# Designing a minibinder for an Azohydromonas BON domain-containing protein

The target is a BON domain-containing protein from Azohydromonas: METDADLKRDVEAELAWEAVNVAGLKVGVRSGVVTLKGSVEAYSERCALERALQRINGASAIRLDLEVKLPPECRRSDEEILEAAQDALRWHVPALADEVRLSVDQGWLTLEGELDRAAQRKRVEEAMREVTGLLGLSNRITVYGGLSAAAFRRSQAALTF

The starting binder, and first parent sequence: HMISIIFIVRVQGVSEEEAEEALIEGREEAEEIVEEAVEQFTAEEVLEIAKEQANKLAERVRELADPDLDENVVGYMVVNSRGRVTVSAERRPN

All structures and effects on binding described here come from computation, not experiment.

Design 1. Q: If R82K/R92W were the only change to the parent sequence, would binding stay the same? A: Yes, it is predicted to hold, and the parent is kept. Binder Arg82 only grazes the target, so lysine has little to lose. Trp92 gives up the binder's hydrogen bonds to target Gln54 and Asn57, which appear dispensable.

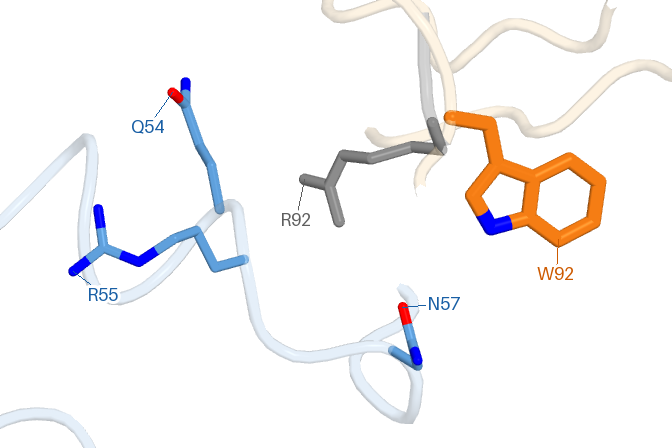
R92W near target Gln54, Arg55 and Asn57, with the old side chain gray, the new one orange and target residues blue. These views use one predicted model apiece and draw its polar contacts as dashes; the discussion ignores those that don't recur across predictions.

Design 2. Q: After E17M/Y76E, how well does this binder bind? A: Probably less well, so the parent stays. Binder Met17 loses a salt bridge to target Arg117, while Glu76 hydrogen-bonds to target Gln54 without the tyrosine's packing. Binder Glu20 also loses its salt bridges. Either mutation could be responsible.

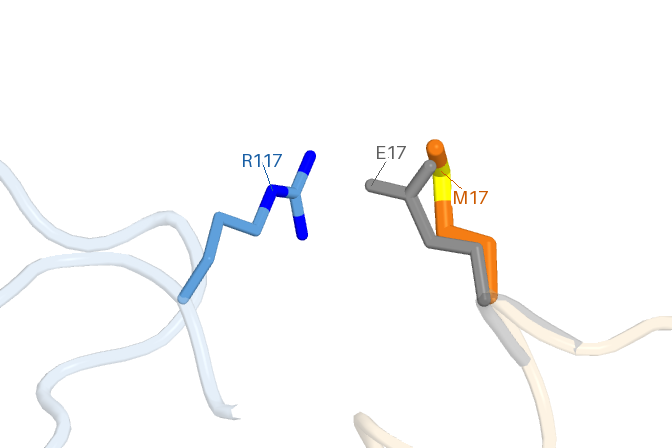
E17M beside target Arg117, with the old binder laid onto the new pose.

Design 3. Q: If the parent sequence acquires E25A/Y76P, which way does binding move? A: Sharply downward, most likely, and the pair is dropped. No reliable bound structure emerges. In the parent, binder Glu25 hardly reaches the target, whereas Tyr76 rests against target Gln54. Proline removes that ring and may distort the second strand, though its effect is not isolated.

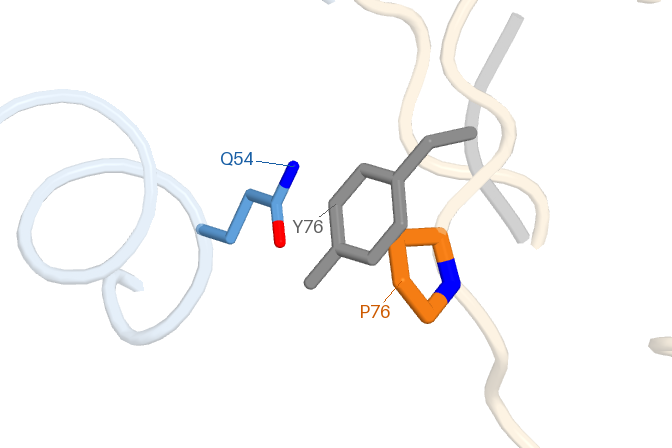
Y76P beside target Gln54.

Design 4. Q: The M2L variant and the parent sequence bind about equally: true or false? A: True, by prediction, and Met2 stays. Either side chain in this binder loop lies against target Arg46 and Trp108, so one hydrophobic residue seems to serve as well as the other.

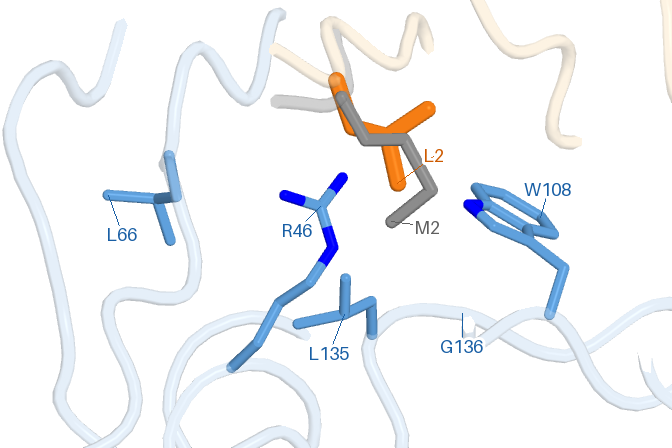
M2L among target Arg46, Leu66 and Trp108.

Design 5. Q: With I6H/N80L as the only difference, would binding be unchanged? A: No, it is predicted to fall steeply, and the parent stands. Binder Ile6 normally nestles against target Glu50 and Ile62 and pairs with the latter's backbone, while binder Asn80 touches target Trp108. The variant cannot be placed with confidence. Polar histidine may suit the strand pairing poorly, but Leu80 could share the blame.

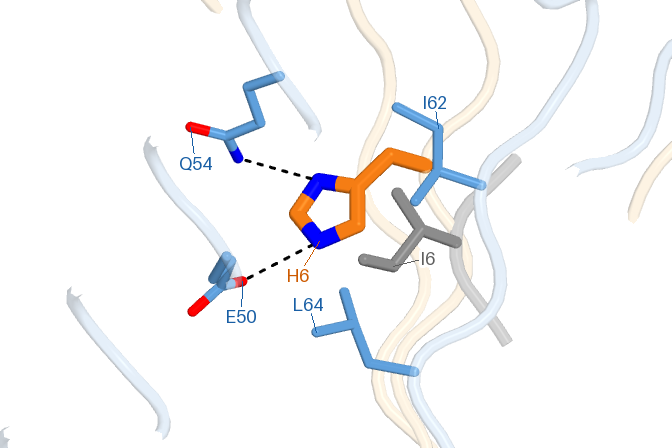
I6H among target Glu50, Gln54, Ile62 and Leu64.

Design 6. Q: How well does the binder bind after I8F/A89E? A: Probably far less well, so neither is kept. Binder Ile8 fits against target Ala59 and Ile62, and the backbone of binder Ala89 hydrogen-bonds to target Lys122. Both replacements are larger and might crowd the interface, but there is no dependable model of the complex to show it.

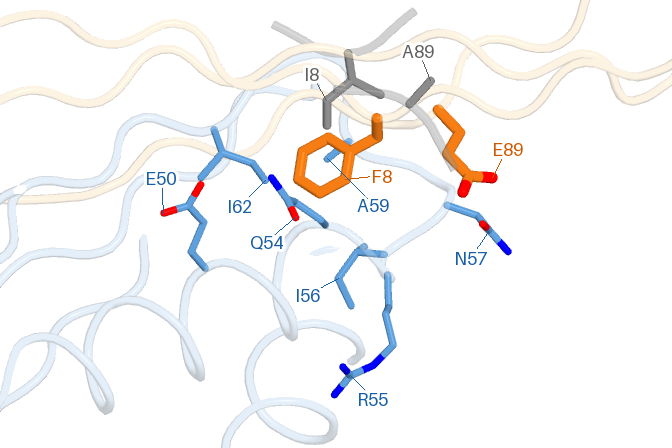
I8F/A89E laid onto the earlier design's pose, near target Gln54, Ala59 and Ile62.

Design 7. Q: Suppose the parent sequence gains R10H: where does binding go? A: Probably nowhere, and Arg10 remains. Histidine loses the binder's hydrogen bonds to the backbone of target Ile56, Asn57 and Ala59. Those bonds may be worth little, or new packing of binder Glu21 against target Ala118 and Leu147 may compensate.

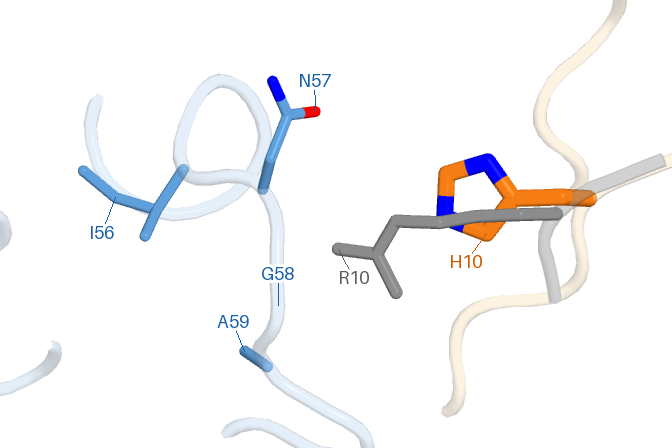
R10H beside the target loop from Ile56 to Ala59.

Design 8. Q: True or false: M2Q/I8Q binds about as well as the parent sequence? A: True, as modelled, so the parent is retained. Binder Gln2 keeps contact with target Trp108 but loses Arg46, and binder Gln8 only brushes the surface. Binder His1 and Phe7 pick up contacts with target Asp65 and Ala61, respectively, perhaps offsetting the looser fit.

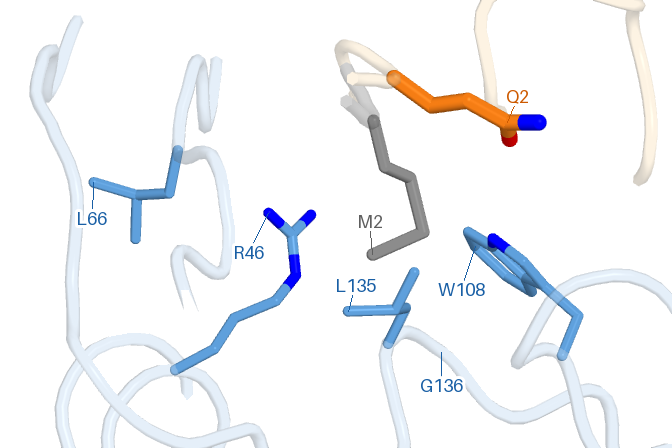
M2Q among target Arg46, Leu66 and Trp108.

Design 9. Q: If E16A were the sole mutation, would binding hold steady? A: Yes, that is the prediction, and the parent is unchanged. Alanine removes a salt bridge from the binder's first helix to target Lys122. Binder Glu20 also pairs with that lysine, which may make the lost bridge redundant.

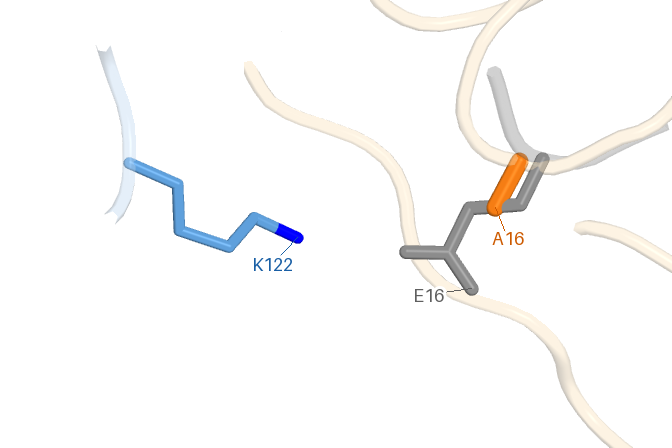
E16A beside target Lys122.

Design 10. Q: After R84K/R92E, how does binding compare? A: It is probably much as before, and neither is adopted. Binder Lys84 still puts a positive charge near target Arg140, so any repulsion presumably persists. Binder Glu92 loses the hydrogen bonds to target Gln54 and Asn57, again with no apparent cost.

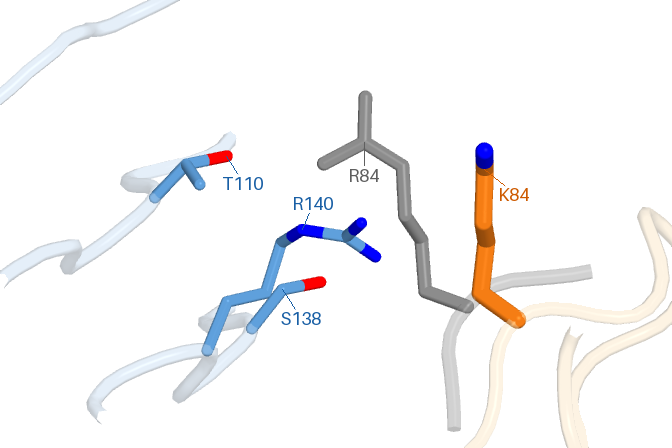
R84K near target Thr110, Ser138 and Arg140.

Design 11. Q: If the parent sequence picks up Y76F, which direction does binding take? A: Upward, most likely, and this becomes the parent sequence. The binder's ring still lies against target Gln54, while the hydroxyl and its hydrogen bond to that residue's backbone disappear. Packing seems to be what counts here, and the bond may not have repaid the cost of stripping water from the hydroxyl.

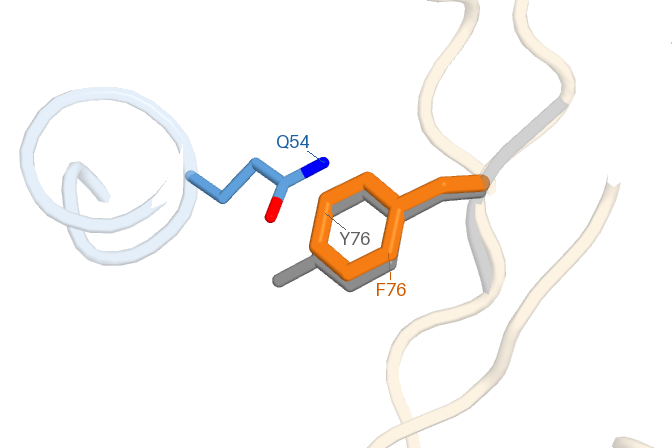
Y76F beside target Gln54.

Design 12. Q: The I3P/L47F variant and the parent sequence bind about equally: true or false? A: False; the variant is predicted to bind better, and both mutations carry forward. Binder Pro3 keeps contact with target Asp65 but releases Arg63. In the binder's second helix, Phe47 reaches target Ala61 and Arg63, where leucine had no lasting contact. Binder Ile8 also gains a backbone hydrogen bond with target Ser60. Added aromatic packing and longer strand pairing are plausible reasons, though neither mutation is tested alone.

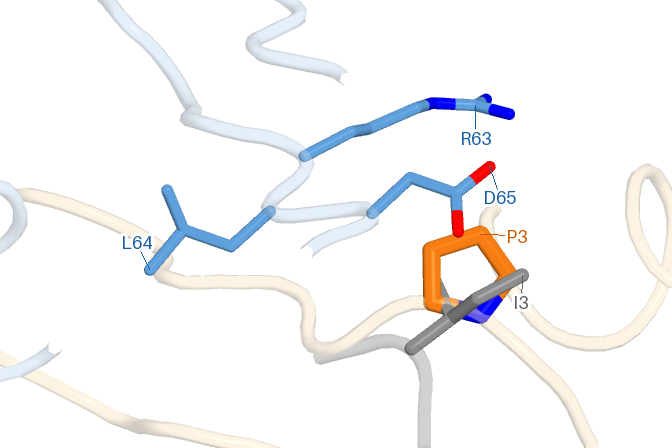
I3P beside target Arg63, Leu64 and Asp65.

Design 13. Q: Would binding remain the same with only S4V added? A: No, it is expected to decrease, so Ser4 stays. Binder Val4 preserves the backbone pairing with target Leu64 and adds packing there, but its side chain cannot hydrogen-bond to target Arg46. A small polar residue appears more useful here than extra hydrophobic surface.

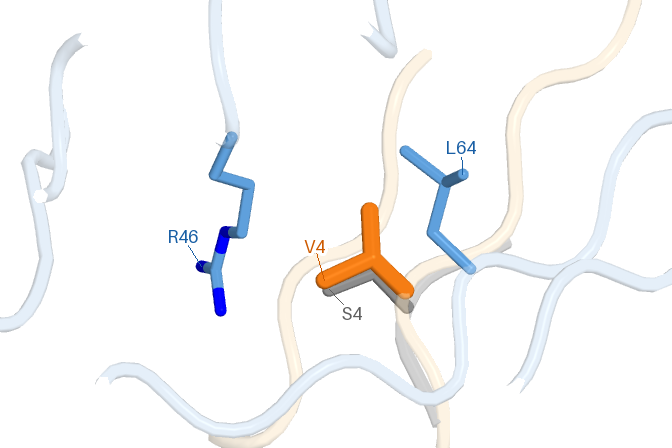
S4V near target Arg46 and Leu64.

Design 14. Q: After E20W, how well does this binder bind? A: Probably less well, and the mutation is discarded. Binder Trp20 still touches target Ala118 but forfeits salt bridges to target Arg121 and Lys122, and its helix neighbours lose contacts too. A bulky neutral ring seems a poor substitute for an acid at this positive patch.

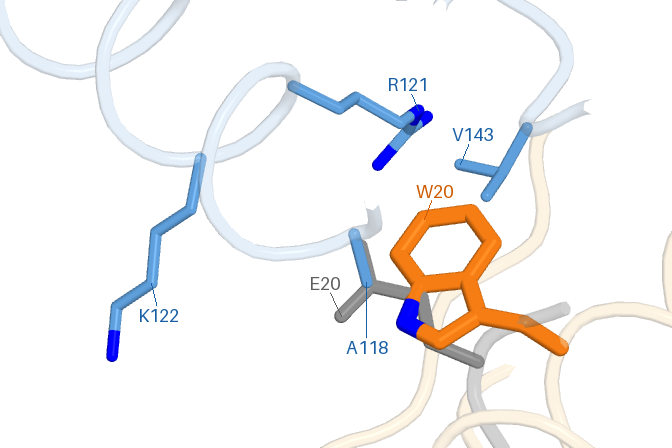
E20W among target Ala118, Arg121, Lys122 and Val143.

Design 15. Q: Should the parent sequence acquire R82F, which way would binding move? A: Downward, most likely, so Arg82 is kept. In this parent, binder Arg82 forms a salt bridge and a hydrogen bond with target Asp105 and leans on target Trp108. Phenylalanine keeps only the packing. The Asp105 contacts are absent from the starting binder, which may explain why lysine, itself still positive, is tolerated in design 1.

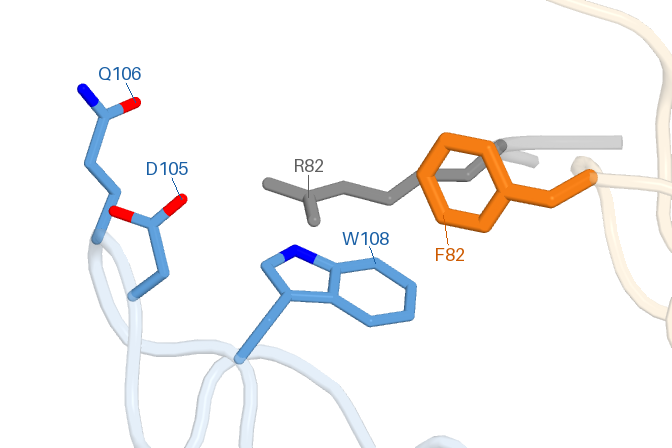
R82F near target Asp105, Gln106 and Trp108.

Design 16. Q: True or false: I24E/R84D and the parent sequence bind about equally? A: False; predicted binding improves, and both mutations are kept. Binder Glu24 turns a packing contact with target Arg121 into a salt bridge while still touching Val143. Binder Asp84 replaces a like-charge encounter with target Arg140 by a salt bridge, and hydrogen-bonds to target Ser138. Binder Glu16 and Glu17 lose their bridges, but better charge matching at one or both mutated sites probably outweighs that.

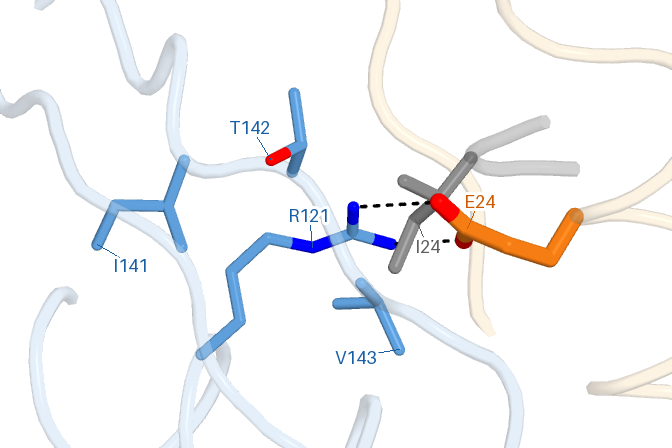
I24E near target Arg121, Thr142 and Val143.

The best of the series is design 16, which carries I3P/I24E/L47F/Y76F/R84D. Its interface is modelled with confidence, and it is predicted to bind far better than the starting binder.

Its sequence: HMPSIIFIVRVQGVSEEEAEEALEEGREEAEEIVEEAVEQFTAEEVFEIAKEQANKLAERVRELADPDLDENVVGFMVVNSRGDVTVSAERRPN

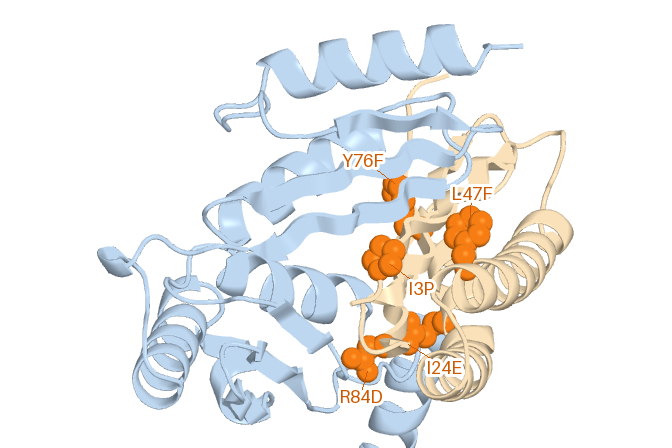
The whole final complex, with the target pale blue, the binder pale orange and side chains that differ from the start as orange spheres.

What does this target want from a binder? The predictions favor a strand whose positions 4, 6 and 8 pair with the backbone of target Leu64, Ile62 and Ser60. Serine suits binder position 4, and the best design keeps isoleucine at 6 and 8, although glutamine is tolerated at 8. Aromatic packing accompanies this pairing, with binder Phe76 against target Gln54 and binder Phe47, introduced alongside Pro3, against target Val33, Ala61 and Arg63.

The predictions also favor complementary charge: acids at binder positions 20, 24 and 84 near target Arg121, Lys122 and Arg140, and a positive residue at binder position 82. The case for Glu20 rests on design 14, since it is not among the final contacts. Binder positions 2, 10, 16 and 92 look forgiving. The models disfavor trading polar partners for hydrophobic bulk at binder positions 4, 20 and 82. Histidine at 6, phenylalanine at 8 and proline or glutamate at 76 also look risky, though each appears only with a second mutation.